The starting design is a nanobody modelled against a LuxR family transcriptional regulator from Corynebacterium. All structures and outcomes here come from computer prediction, and none is measured.

Target sequence: MSVPEKALSVPALSKRELEVVLTWLTSVSKREVGKLLGVSEDTVRTHIARVRGKYMSVGRPASTKSDLMLRLMQDGFFDHRNA

Starting nanobody, numbered sequentially rather than by an antibody scheme: QVKLEESGGGLVQAGRSLRLSCAASEHIANFLWVGWFRQAPGKERESVAVIFNLAVSISYADSVKGRFTISRDNAKKTLYLQMNSLKPEDTAVYYCAALRLFIDLGISWGQGTQVTVSS

This is the structural model for those sequences.
Amino acid sequence: MSVPEKALSVPALSKRELEVVLTWLTSVSKREVGKLLGVSEDTVRTHIARVRGKYMSVGRPASTKSDLMLRLMQDGFFDHRNA
Amino acid sequence: QVKLEESGGGLVQAGRSLRLSCAASEHIANFLWVGWFRQAPGKERESVAVIFNLAVSISYADSVKGRFTISRDNAKKTLYLQMNSLKPEDTAVYYCAALRLFIDLGISWGQGTQVTVSS
């Protein structure tokens, strides 16, 4: 059985999920993300978990922060170049 | 690289108003989020008011709701904080900070402006 080659399946991330996860990728802790965005640390954890779950559901797991960064860059949510 | 510079701080009597400005080196609409933060002596820095450009929403700390208003002038690359009905508890260094949309840069912080509210 061959795995079909297909275009990357981009999960439907909410605008709030993007705000949380992209802030987290700036190397700040989840606690600091909560303080920056005015939400609890548990809310931050929940949003990150939802994003990871959405990537898993499209067959593109993001179990580490580095994996998640790669997924978001591949999908055009994040550019790694220094300005 | 984003540069942010706060102005408009000072000493003000309780019950009075003050407007802070944050001059940015690029358009406010280019940020994923941009906002005002404050740190009082001996306390952790806290968010005061944040504009979320992607979600098109504004968040306020409970302690400032109804008294403070965040706004922007994108053409002037300026973020504002209108602070009404000031209380001694609002005394802090106020910072603006932003994260650029779609750019792998860290969070940019201004150097801060002191606000002191006397009773």

The nanobody sits across a largely helical surface. Its L32, F52 and L54 surround target E19, while its W33 hydrogen-bonds to target T23 and joins framework F37 and W109 against target L36. In CDR3, L99 rests on target T23 and T26, and F102 reaches target F77 and D79. Framework E44 and R45 add salt bridges. Each candidate is made from the best design so far, the incumbent, and compared with it.

## Candidate 1

What do L32R, S59D and R100K do together? The modelled interface deteriorates, and no reliable pose emerges. CDR1's L32 had lain against target E19 and L22, whereas the other two positions hardly met the target. A charge beside L22 may be unwelcome, but the changes are not separated.

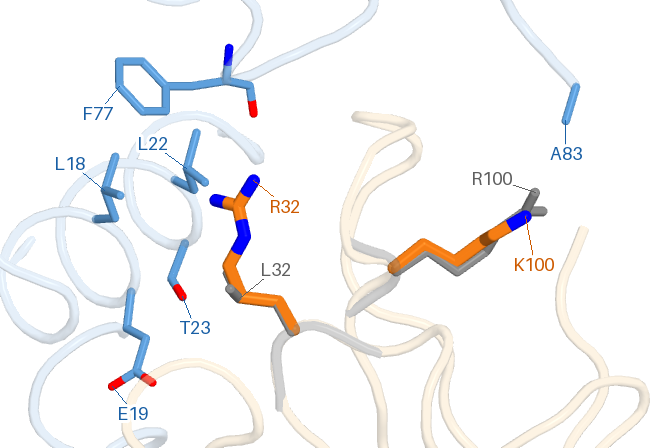
L32R and R100K overlaid on the earlier pose near target E19, L22 and A83, with old side chains gray, new ones orange and target residues blue. These views use one predicted model apiece and draw its polar contacts as dashes; the text goes by what most predictions agree on, which may be fewer bonds.

## Candidate 2

How does L99M fare in CDR3? The modelled interface holds level, so the incumbent stays. Flexible, nonpolar methionine keeps leucine's contacts with target T23 and T26 and adds L22, while binder W33 stops packing against T23. Gain and loss may cancel.

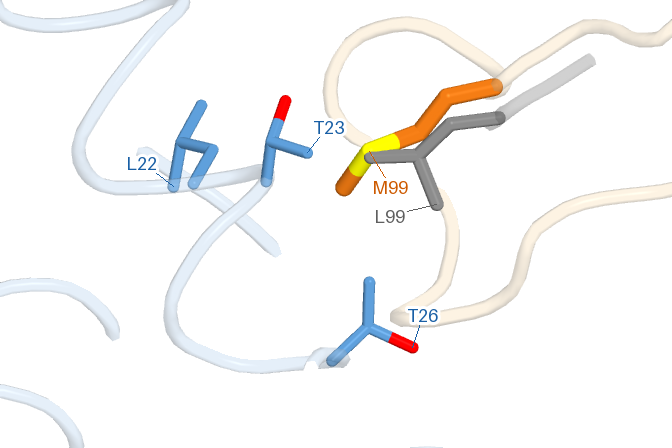
L99M beside target L22, T23 and T26.

## Candidate 3

What follows from F52Y, A55S and F102M? The modelled interface deteriorates. In CDR2, the new hydroxyls of Y52 and S55 hydrogen-bond to target L37's backbone and to E19, respectively. In CDR3, M102 still touches target F77 but lacks the backbone bond to D79. Extra hydrogen bonds do not guarantee a better whole.

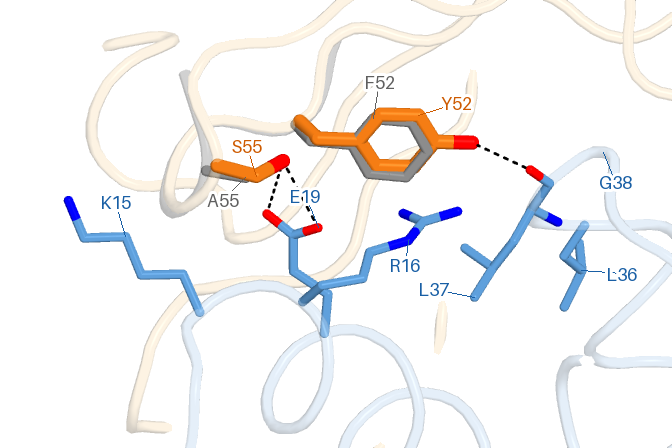
F52Y and A55S near target E19 and L37.

## Candidate 4

How do A55I, F102A and D104S play out? The modelled interface deteriorates sharply, with no dependable pose. Isoleucine adds bulk where A55's backbone bonded to target E19, and alanine removes the ring that met target F77. Either could matter, while D104 had only grazed the target.

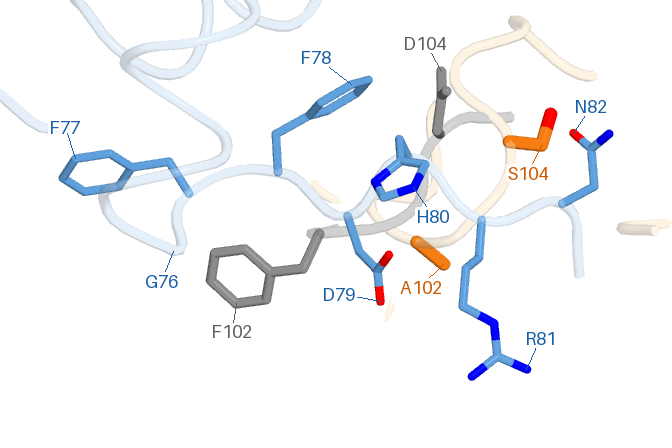
F102A and D104S overlaid on the earlier pose near target F77, D79 and H80.

## Candidate 5

What comes of L101Y, F102Y and I103P in CDR3? The modelled interface improves, making this the incumbent. Y101 brushes target F77, F78 and D79, where leucine had no stable contact. Position 102 trades F77 and its backbone bond to D79 for packing on D79 and R81, and position 103 leaves A83 for a backbone bond with R81. Proline may stiffen the loop, but credit belongs to the group.

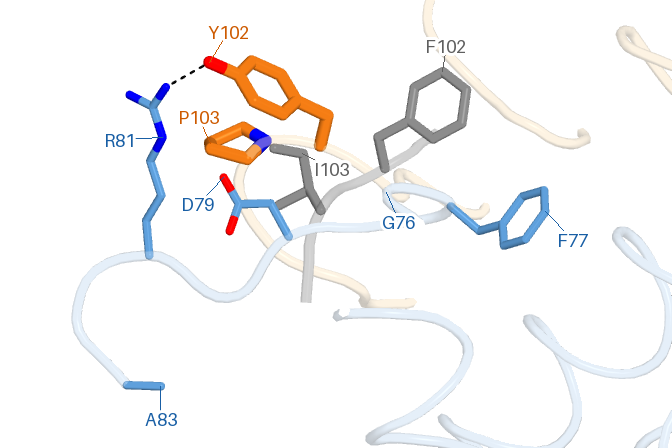
F102Y and I103P near target F77, D79, R81 and A83.

## Candidate 6

What does A55S do alone? The modelled interface improves, and serine is carried forward. The backbone bond to target E19 remains, and the small hydroxyl adds a second, a natural match for a carboxylate. Binder W33 also gains packing on target L36. Candidate 3's setback therefore probably came from its other changes, although CDR3 differed then.

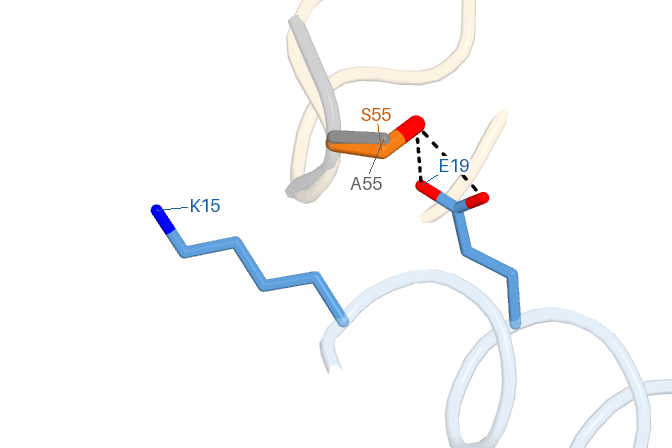
A55S beside target K15 and E19.

## Candidate 7

What happens with L32Q? The modelled interface deteriorates badly. Leucine fitted against target E19 and L22, but glutamine only skims them, and binder P103 loses target R81. New contacts from binder L99 and Y101 do not compensate. A polar amide seems a poor cover for the greasy L22.

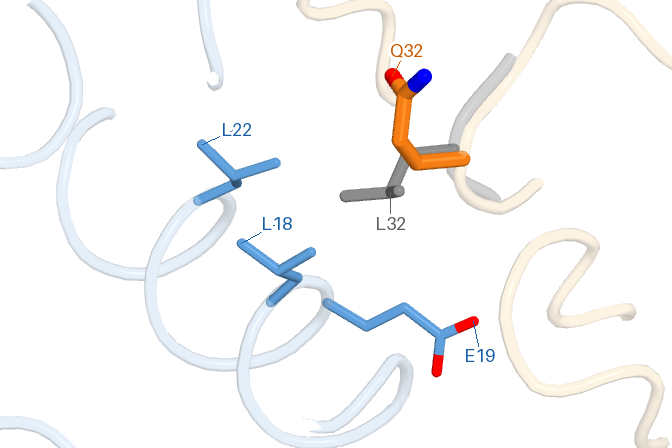
L32Q beside target L18, E19 and L22.

## Candidate 8

Where do L54P, Y102I and L105M lead? To a large deterioration of the modelled interface. P54 lets go of target L18, and I102 gives up D79 for a glancing touch on F78. CDR3's L105 had nestled among target L22, L25, T26 and F78, yet methionine makes no lasting contact. Uncovering that mostly nonpolar patch is a plausible cause among several.

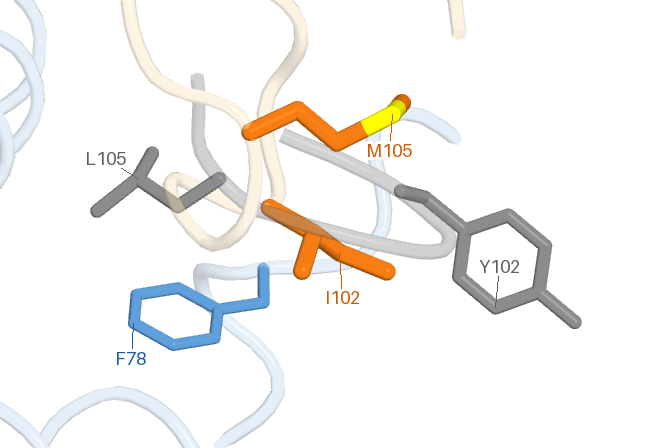
L105M and Y102I near target F78, with the old binder overlaid on the new pose.

## Candidate 9

How does the trio L32F, L99I and L105V fare? The modelled interface deteriorates steeply, leaving no trustworthy pose. All three stay hydrophobic but change shape where the leucines covered the target's helix from E19 to T26. Fit appears to matter as well as greasiness.

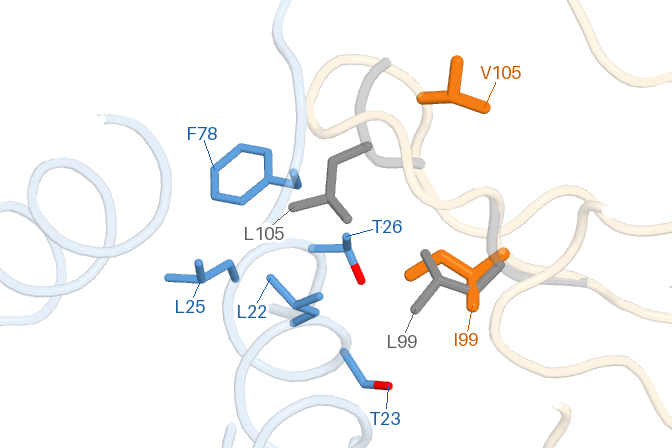
L105V and L99I overlaid on the earlier pose near target L22, T23, L25, T26 and F78.

## Candidate 10

What about L32H, Y101L and P103Q? The modelled interface deteriorates greatly, and placement is uncertain. Histidine puts a polar ring where leucine met target L22, echoing candidate 7. However, the tyrosine near target F78 and the proline against R81 go too, so blame cannot be assigned.

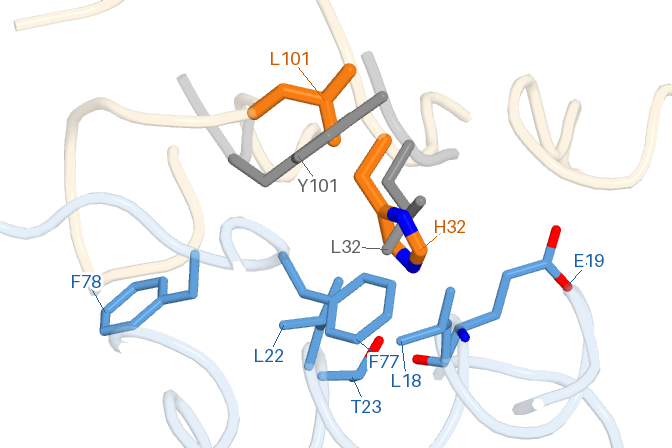
L32H and Y101L near target E19, L22, F77 and F78.

## Candidate 11

What results from F52L, L54Y and Y102W? A large deterioration of the modelled interface. L52 keeps target E19 but loses L37. Y54 retains leucine's partners and adds a backbone bond to E19, while W102 stays on D79. These modest contact shifts do not explain so large a drop.

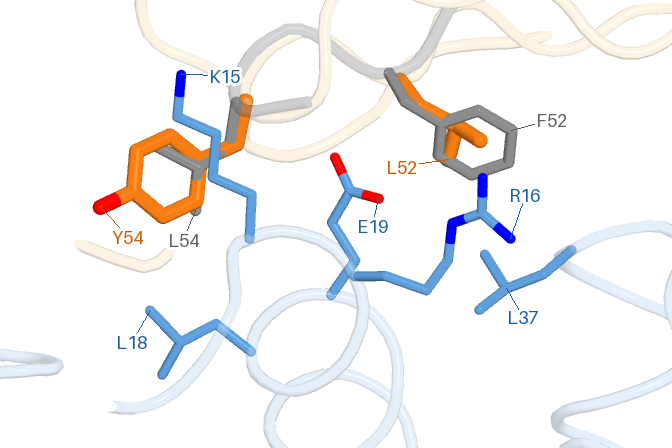
L54Y and F52L near target K15, L18, E19 and L37.

## Candidate 12

What is the effect of F52N, Y101L and D104N? The modelled interface deteriorates heavily. N52 exchanges packing on target L37 for a hydrogen bond to R16, L101 remains loosely engaged, and N104 settles against H80. With several contacts gained, the cause is unclear.

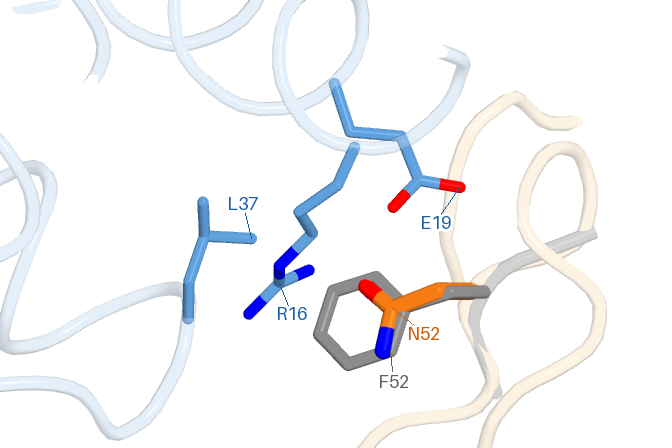
F52N near target R16, E19 and L37.

## Candidate 13

How do S55Q, Y101F and D104E turn out? The modelled interface deteriorates severely. Q55 keeps a side-chain bond to target E19 but loses the backbone one, perhaps because it is longer than serine. F101 packs against target L22, F78 and H80, but E104 has no stable partner, and binder Y102 and P103 lose their packing on D79 and R81.

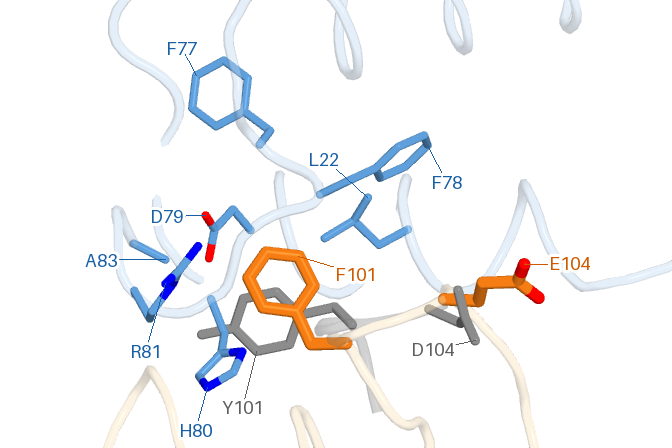
Y101F and D104E near target L22, F78, D79, H80 and R81.

## Candidate 14

What do A29S, L32V and V56G bring? The modelled interface improves, and all three enter the incumbent. V32 keeps leucine's contacts with target E19 and L22, while positions 29 and 56 make no steady contact before or after. Binder L54 gains a backbone bond to E19 and L99 gains L22 and T26, though Y102, P103 and I107 shed contacts. Smaller side chains may let the loops settle differently, but no change is isolated.

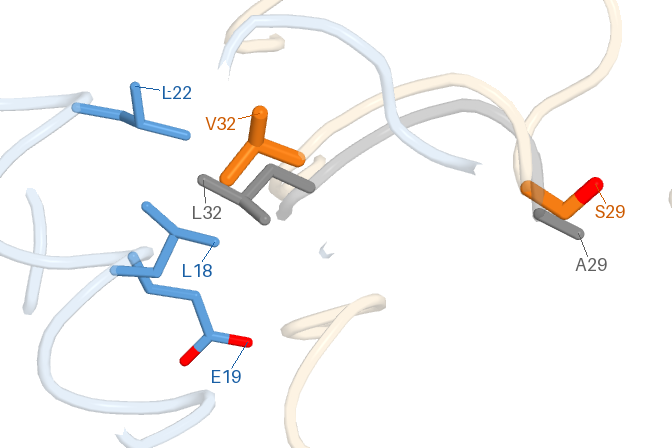
L32V and A29S near target L18, E19 and L22.

## Candidate 15

What happens with V32L, V34I and Y101L? The modelled interface is essentially unchanged, and the incumbent stands. L32 touches the same residues as valine, and position 34 stays out of contact. L101 keeps target F78, adds L22 and bonds to D79's backbone, while binder L54 loses E19. Leucine at 101 thus seems tolerable here.

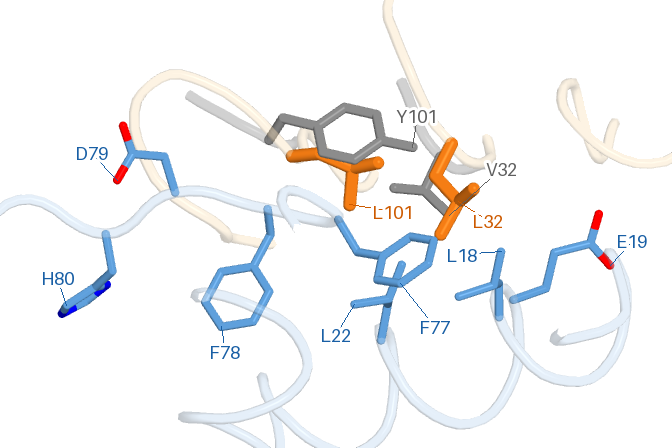
Y101L and V32L near target E19, L22, F78 and D79.

## Candidate 16

How do N30Y, L54I and S55F perform? The modelled interface deteriorates greatly. Y30 reaches target R81, I54 shifts to L18, and F55 lies on K15 and L18. Positions 54 and 55 lose all their hydrogen bonds to target E19, a likely cost that nonpolar packing does not repay.

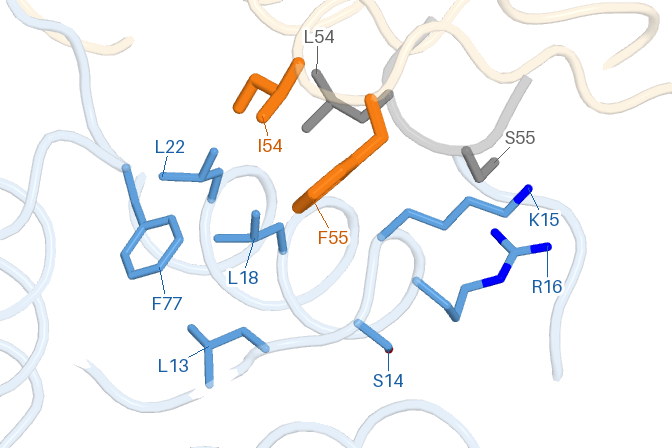
L54I and S55F near target K15, R16 and L18.

## Candidate 17

What does F52G do? The modelled interface stays about the same, so the incumbent remains. Phenylalanine's packing on target E19 and L37 gives way to a faint touch on E19. New hydrogen bonds, from binder N53's backbone to E19 and from S47 to target K35's backbone, may compensate. Losing this ring is probably not enough to explain candidates 11 and 12.

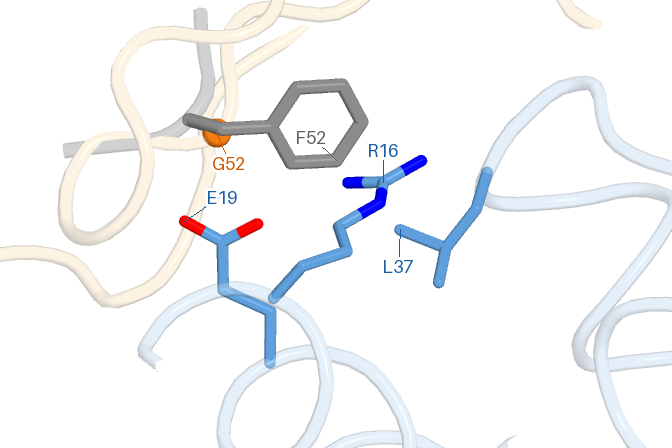
F52G near target R16, E19 and L37.

## Candidate 18

What comes of L99V? The modelled interface deteriorates sharply. Leucine spanned target L22, T23 and T26, but valine reaches only T26, and gains by binder W33 and Y102 do not make up for it. Since methionine was tolerated, this position seems to need reach, and perhaps no branch next to the backbone.

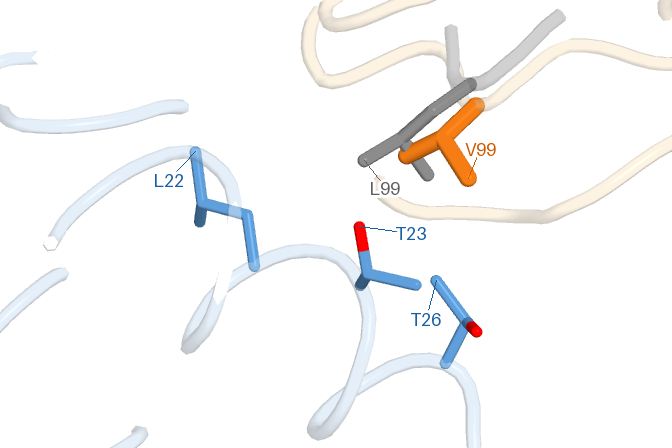
L99V beside target L22, T23 and T26.

## What the predictions favor

The best design is candidate 14, whose modelled interface is confidently placed and far better than the start's. It carries A29S, L32V, A55S, V56G, L101Y, F102Y and I103P.

Its sequence: QVKLEESGGGLVQAGRSLRLSCAASEHISNFVWVGWFRQAPGKERESVAVIFNLSGSISYADSVKGRFTISRDNAKKTLYLQMNSLKPEDTAVYYCAALRYYPDLGISWGQGTQVTVSS

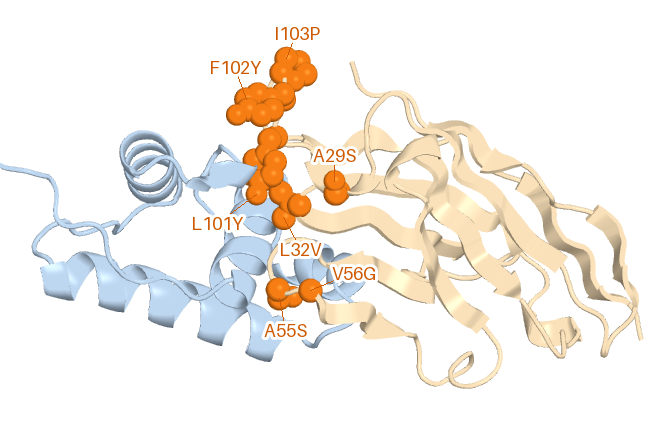
The final complex, with the target pale blue, the binder pale orange and side chains that differ from the start as orange spheres.

The predictions favor close nonpolar cover of target L22 and its neighbours: valine or leucine at binder position 32, leucine or methionine at 99, and leucine at 105. At target E19 they favor serine at binder 55, bonding through both backbone and hydroxyl, with L54 alongside. Tyrosine or leucine at 101 meets target F78. Binder W33, F37 and W109 cover target L36, and E44 pairs with target K35, though none of these four was varied. The ring at 52 appears dispensable.

The clearest things to avoid are glutamine at 32 and valine at 99, each costly alone. Charged or ring-bearing residues at 32, bulk at 55 and replacements for L54 or L105 also look unfavorable, but were only tried alongside other changes.